# A minibinder for the charged strands and exposed loop of Gp37

This site on the Gp37 protein of Haematospirillum mixes two kinds of chemistry. Its strands set acidic side chains beside arginines, while a neighboring loop displays a phenylalanine and a proline among more acids. A binder must negotiate both charges and cover nonpolar groups in a small space.

Target sequence: MNARTQVTVEEVQGAIRSAVRAAFPAMKCTDFYYDDRARLPVPACLLELTEMEPCAESDPGSGQLAVTARFSAYLLIGFRTERAHLSICTLAAAFARLAHRNRWGLPVEPATVTAISPDHFNPEFDQYLVWRVDWQQIIHLAQSVWDDDEPVPRVALGSWSPEIGPAYEPSYTTTEKDSG

Starting binder, a 66-residue helical design: NERRLRLYIKSVPLLLEVQLAIQNSKSGEERKANEREFRRGTRKATKFFGEPATEEALAIVEALSS

Structure prediction before any mutation:
């Protein structure tokens, strides 16, 4: 019996967010949408769909568009955390184990972790240690004649960002308040 | 505004660092990984200070890395 084979980007992002929140209940913030002008409560997991690359798999006759979706998780702690360098590595490893081969409970191909590394390009995150886990997986996006006026939603951008923690003011997270 | 300027000033050296890593890659796989990192940095820059300023930043990076 063939179950549903296609998903929306919103469903995939929601399933990932839910799985991460369930696996890491001590995480203070876990989301694909965040306000980078606000100070983040840590530990935090900021999720991103970084690109989708069309895959030459089975489009004809199915109405599906197969893409390789690439995701990143930015894992943040304050760098004054006790044993911060060990703690962030340990967290990144645990995240990578969660993600590897994960289907998030959806009809998608299993995730493949492609990198676990310190994230050095983070000009928006002063006073944090940041590691990044990258993974990819093939997903099949719905494609129908009714979809011609609604393009694939933009990743990690736009008006969906919740206001994240601007009221919190620990002394060790000052950078984003300086930007005005 | 001041935040965009601060992010711009911080981003240019970081993008240059990645561009130099691309140039110094020892294998095709390493180069592809570094190029992906550069695209990620460029997308962040565009989110932070917009496409026109990003194009200016990329031109500076190209000039400094040639």
């Amino acid at each position: 019996m063939n179950a549903r084979t296609q998903v929306t980007v919103e469903e995939v992002q929601g399933a990932i967010r839910s799985a991460v929140r369930a696996a890491f209940p001590a995480m203070k913030c876990t989301d694909f949408y965040y306000d980078d002008r606000a100070r983040l409560p840590v530990p935090a997991c900021l999720l991103e769909l970084t690109e989708m690359e069309p895959c030459a798999e089975s489009d004809p006759g199915s109405g599906q568009l197969a893409v390789t979706a690439r995701f990143s998780a930015y894992l943040l702690i304050g760098f004054r955390t006790e044993r911060a360098h060990l703690s962030i590595c340990t967290l990144a490893a645990a995240f990578a184990r969660l993600a590897h081969r994960n289907r998030w409970g959806l009809p998608v191909e299993p995730a493949t972790v492609t990198a676990i590394s310190p994230d050095h390009f983070n000009p928006e995150f002063d006073q944090y240690l940041v590691w990044r886990v990258d993974w990819q997986q093939i997903i099949h996006l719905a494609q129908s004649v009714w979809d011609d006026d609604e393009p694939v939603p933009r990743v990690a951008l736009g008006s969906w960002s919740p206001e994240i923690g601007p009221a919190y003011e620990p002394s060790y997270t000052t950078t984003e308040k300086d930007s005005g | 505004n001041e935040r965009r300027l601060r992010l711009y000033i911080k981003s240019v050296p970081l993008l240059l660092e990645v561009q130099l890593a691309i140039q110094n890659s020892k294998s095709g796989e390493e180069r592809k990984a570094n190029e992906r990192e550069f695209r990620r940095g460029t997308r962040k820059a565009t989110k932070f200070f917009g496409e026109p300023a990003t194009e200016e930043a990329l031109a500076i990076v190209e000039a400094l890395s040639s």

Nothing here is measured in a lab; all structures and outcomes are computed predictions. Each mutant is built on and compared with the baseline, the best design so far.

## Helix 2 against the strands

The first mutant is R40N. The binder's Arg40 forms salt bridges with the target's Glu48 and Asp134, hydrogen bonds to Ser72 and Tyr74, and lies against Arg132. The predicted verdict is reduced binding. No reliable pose emerges, probably because short, neutral asparagine cannot span this polar network.

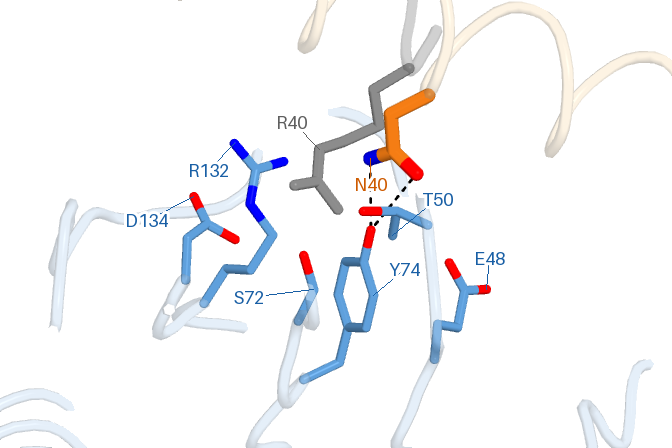
R40N near the target's Glu48, Tyr74 and Asp134, with the old side chain gray, the new one orange and target residues blue. Here and below, any dashes link polar atoms that lie close in one sampled model; only those that persist from model to model count as bonds in the text.

R40H replaces the same arginine and its salt bridges. Swap in histidine and the binder is predicted to bind much like the baseline. The pose shifts, and His40 hydrogen bonds to the target's Tyr74, Asp119 and Arg132, while the binder's Arg36, Arg39 and Arg43 lose contacts. The ring seems to offer an alternative network, but with no gain, the baseline stays.

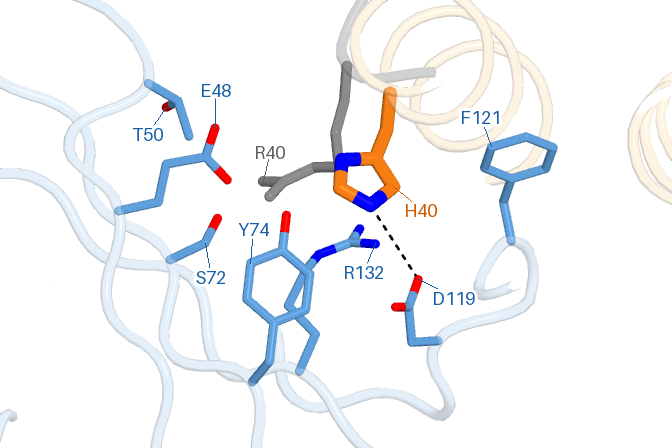
R40H with the target's Tyr74, Asp119 and Arg132.

R40V/K44V replaces both Arg40 and the binder's Lys44, which pairs with the target's Asp119 and Glu124, rests on Tyr74 and hydrogen bonds to the Phe121 backbone. With both valines, the binder is expected to bind less tightly. Its placement becomes uncertain. Valine cannot form salt bridges, though neither substitution can be blamed alone.

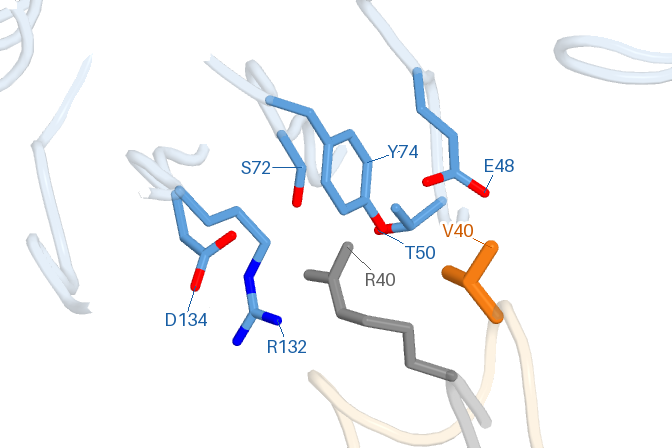
R40V laid onto the earlier pose, near the target's Glu48, Tyr74 and Asp134.

R3K/R40P changes Arg40 along with the binder's Arg3, which holds the target's Asp36 through a salt bridge and a backbone hydrogen bond. Following these substitutions, predicted binding is reduced, with no dependable pose. Lysine keeps the charge, whereas proline removes it and may distort helix 2, but their effects are not separated.

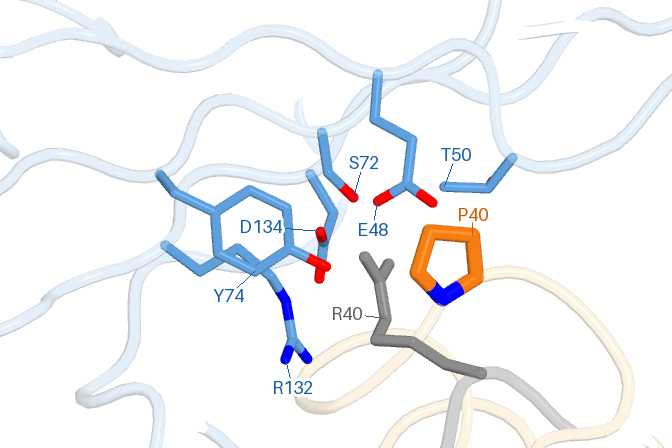
R40P laid onto the earlier pose, near the target's Glu48, Tyr74 and Asp134.

## The loop and the residues around it

F48R replaces the binder's Phe48, which rests against the target's Glu124. As modeled, it appears to impair binding, and the complex is poorly defined. Arginine might seem a natural partner for glutamate, but the loop may need the ring's flat surface more than another charge.

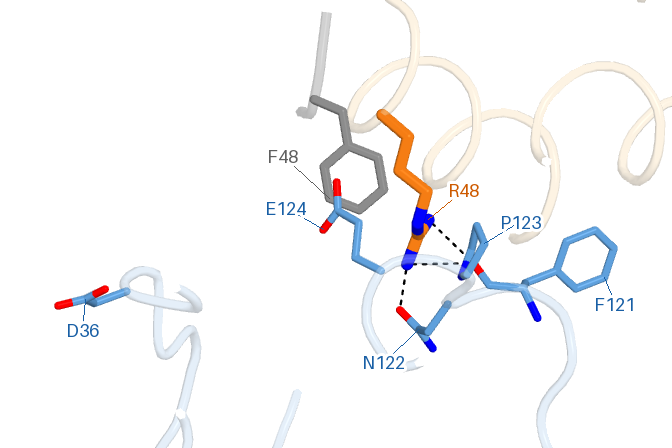
F48R beside the target's Pro123 and Glu124.

Next is E2N, at a binder glutamate with no steady target contact. Predicted verdict: an equivalent binder. Asn2 also stays unengaged, so this charge seems to matter little, and the baseline is kept.

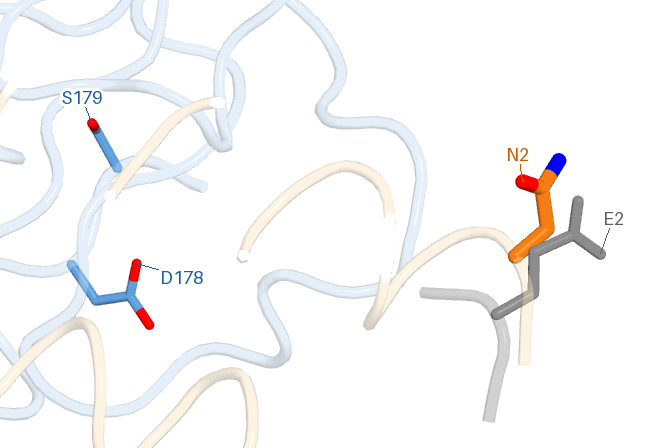
E2N with the target's Asp178 and Ser179.

L15V shortens the binder's Leu15, which sits against the target's Phe121. The computed verdict is reduced binding. The model cannot place this mutant reliably; valine probably falls short of the ring, and its branching suits a helix less well.

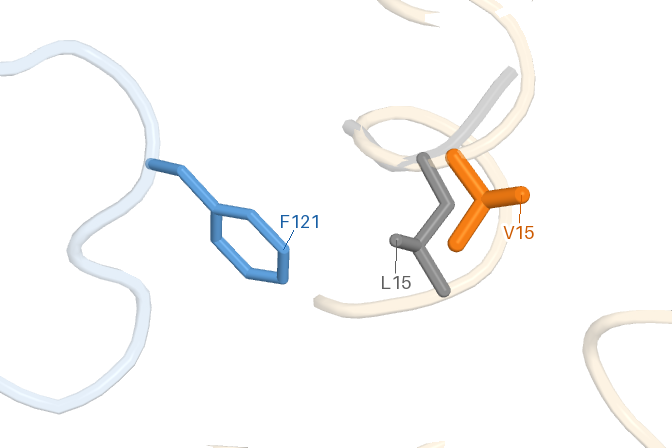
L15V laid onto the earlier pose, beside the target's Phe121.

K44E reverses the charge of the binder lysine that pairs with the target's Asp119 and Glu124. Swap it in and the result is a weaker predicted binder, without a settled pose. Repulsion from those acids is the likely cause.

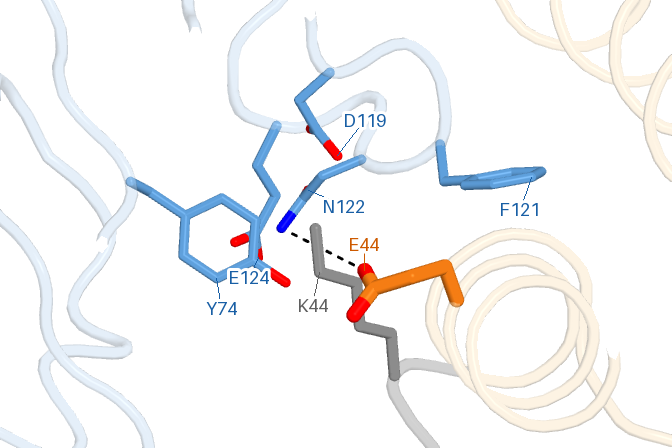
K44E near the target's Tyr74, Asp119 and Glu124.

I9K/L14A changes the binder's Ile9, which has no steady target contact, and Leu14, which covers the target's Phe121 and Pro123. With this pair, the binder is expected to bind more tightly, and it becomes the baseline. Lys9 stays unengaged, and Ala14 keeps only Phe121. In a shifted pose, the binder's Glu37 meets Phe121 and its Phe49 meets Pro123, while its Arg3 releases the target's Asp36 and its Leu7 leaves Glu124. Alanine may let the loop settle differently, though this mutant cannot divide the credit.

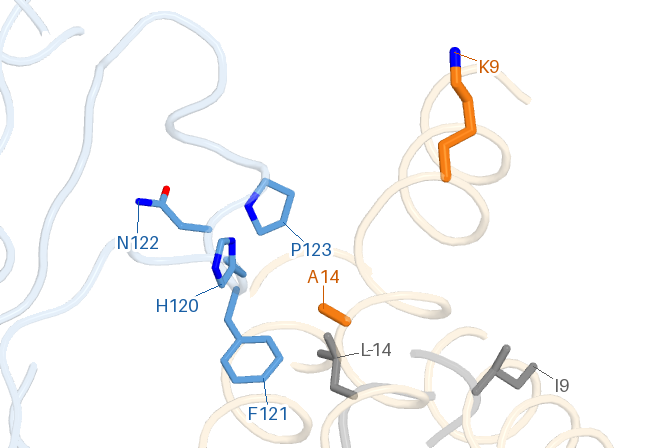
I9K/L14A with the target's Phe121 and Pro123.

## Along helix 2 and into helix 3

E37R/R39M alters two charged binder residues: Glu37 pairs with the target's Arg132 and touches Phe121, and Arg39 pairs with the target's Glu51. Following this change, predicted binding is sharply reduced, and no credible pose remains. Arg37 would face a like charge and Met39 cannot form a salt bridge, so either or both may be responsible.

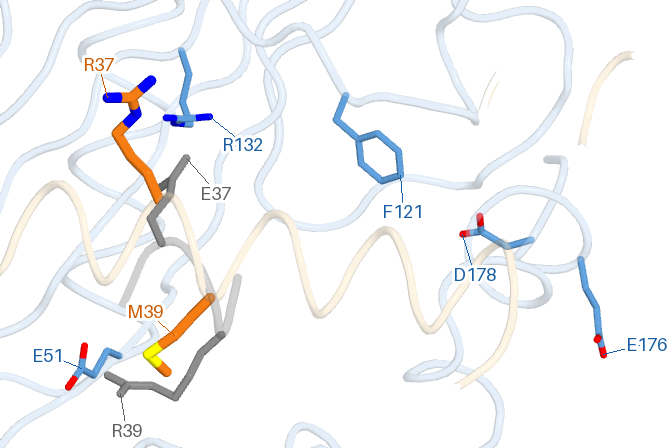
E37R/R39M near the target's Glu51, Phe121 and Arg132.

F49L replaces the binder ring that now lies against the target's Pro123. In the model, it appears to impair binding. The pose moves and Leu49 finds no steady partner, suggesting that proline is better matched by an aromatic face.

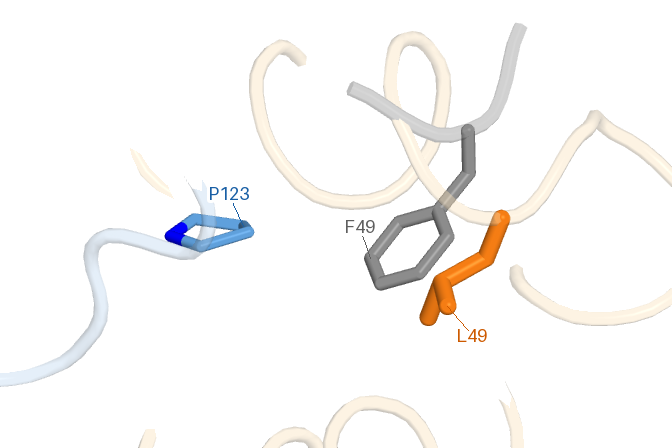
F49L beside the target's Pro123.

G41A/E51D changes the binder's Gly41, which only grazes the target's Phe121, and its Glu51 in helix 3, which has no steady target contact. Predicted verdict: a severely impaired binder, with no trustworthy pose. An added methyl could crowd Phe121, or aspartate could unsettle helix 3; the pair leaves this open.

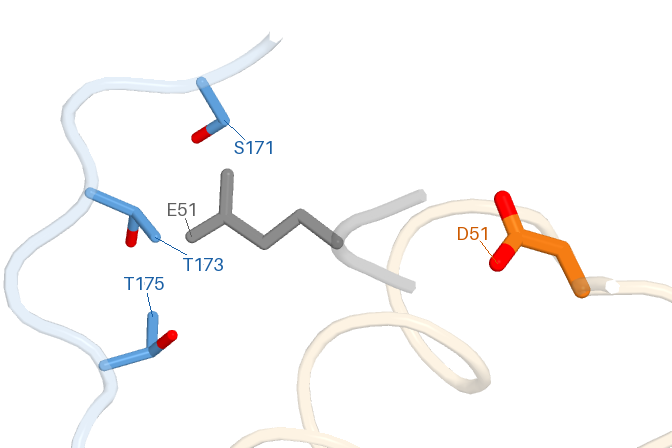
E51D laid onto the earlier pose, with the target's Ser171, Thr173 and Thr175.

## Helix 1 and the strand-facing arginines

L20R replaces a binder leucine that makes no steady target contact. The predicted verdict is improved binding, and the substitution is carried forward. Arg20 does not engage the target either, although the binder's Arg40 now also touches Phe121. The contacts offer no direct explanation.

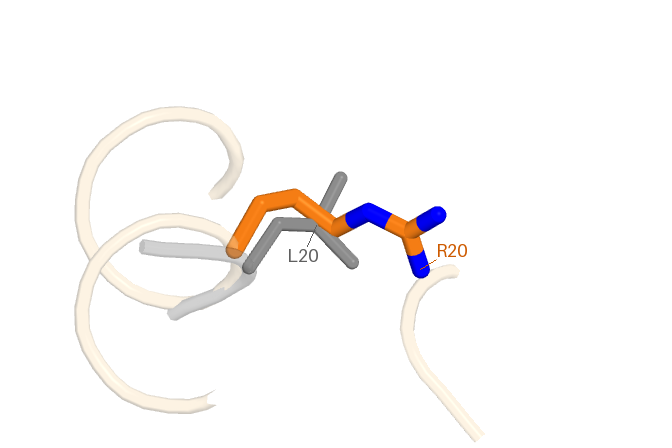
L20R, with no target residue close enough to draw.

R40L revisits the binder's Arg40, still bonded to the target's Glu48, Asp134, Ser72 and Tyr74. Swap in leucine and the binder ends up weaker in the prediction. Leu40 merely brushes Tyr74 and Arg132. Together with the earlier mutants, this suggests that the position needs polar groups able to reach their partners, which nonpolar bulk cannot replace.

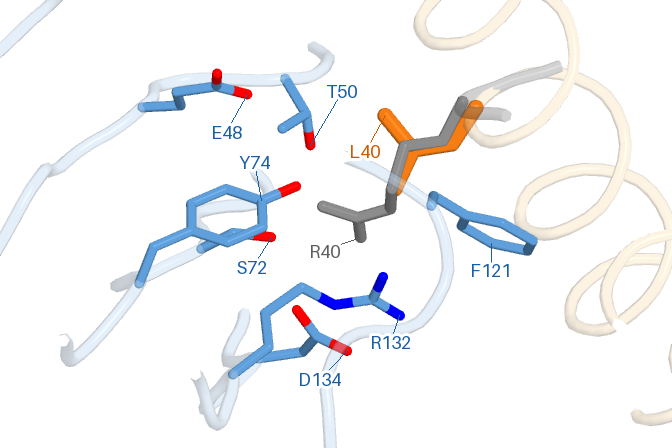
R40L among the target's Glu48, Tyr74, Arg132 and Asp134.

A14L restores leucine where the binder's Ala14 touches the target's Phe121. With it, the binder is expected to bind less tightly. Leu14 regains Pro123, and in the shifted pose the binder's Ser11 and Lys44 gain contacts with Phe121. However, its Val18 and Glu37 lose that ring, and its Arg6 loses a hydrogen bond to the Pro123 backbone. This single reversal supports a benefit from alanine itself, probably by leaving room for the loop.

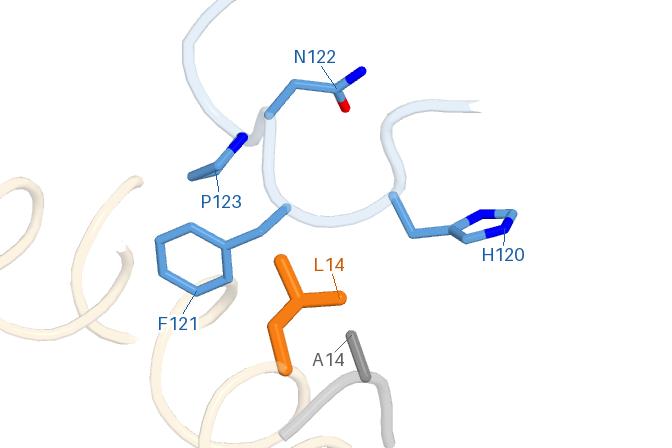
A14L beside the target's Phe121 and Pro123.

R36G removes the binder's Arg36 side chain, which lies across the target's Glu51 and Arg70. Following this substitution, predicted binding falls steeply, and the pose is unresolved. Despite the nearby like charge, arginine seems to supply useful packing, and glycine may also loosen the helix.

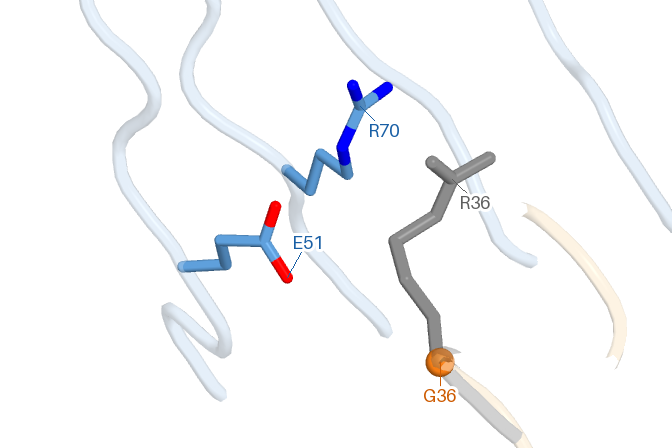
R36G laid onto the earlier pose, near the target's Glu51 and Arg70.

P13A replaces the binder's Pro13, a helix 1 residue with no steady target contact. As modeled, it appears to enhance binding and becomes the baseline. Ala13 stays off the target, but the binder's Arg3 now pairs with the target's Asp126, and its Leu7 lies against Pro123 and Asp126. The binder's Arg6 loses its hydrogen bond to Pro123, and its Arg40 leaves Phe121. Removing proline plausibly makes the helix more regular, repositioning its first turns.

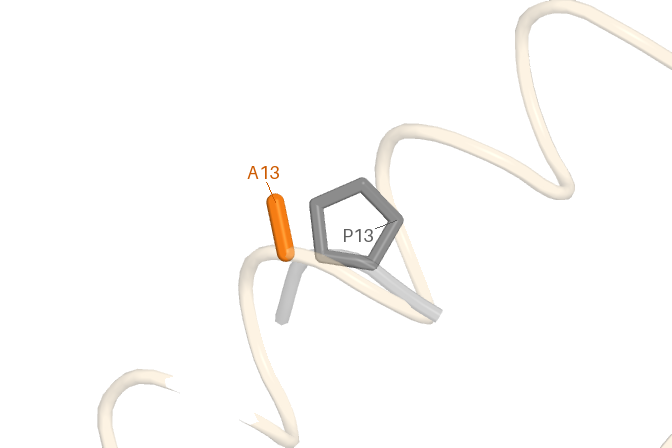
P13A, with no target residue near enough to show.

## The whole interface

The best design carries I9K/P13A/L14A/L20R. It has a confidently modeled interface and is predicted to bind far better than the start.

Final binder: NERRLRLYKKSVAALLEVQRAIQNSKSGEERKANEREFRRGTRKATKFFGEPATEEALAIVEALSS

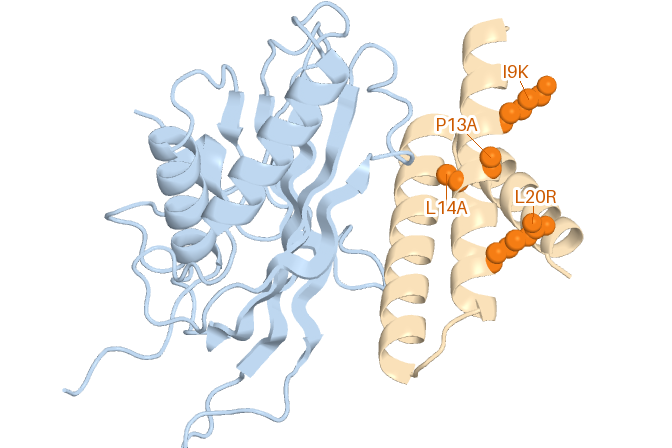
The final complex, with the target pale blue, the binder pale orange and side chains that differ from the start as orange spheres.

Against the target's strands, the predictions favor long, charged side chains on helix 2. Binder Arg40 links the target's Glu48, Asp134, Ser72 and Tyr74, and only histidine, in a different pose, matches it among the replacements tried. Binder Arg36 covers Glu51 and Arg70, and Lys44 finishes paired with Glu48. The binder's Glu37 and Arg39 complement the target's Arg132 and Glu51, although they are tested only together.

At the target's Phe121 and Pro123, the predictions favor fitted nonpolar packing: small alanine at binder position 14, leucine at 15, and aromatic rings at 48 and 49. Away from direct contact, they favor alanine over proline at 13 and arginine over leucine at 20. They disfavor asparagine or leucine at 40, glycine at 36, an acid at 44, leucine at 14, and trimming the side chains at 15 and 49.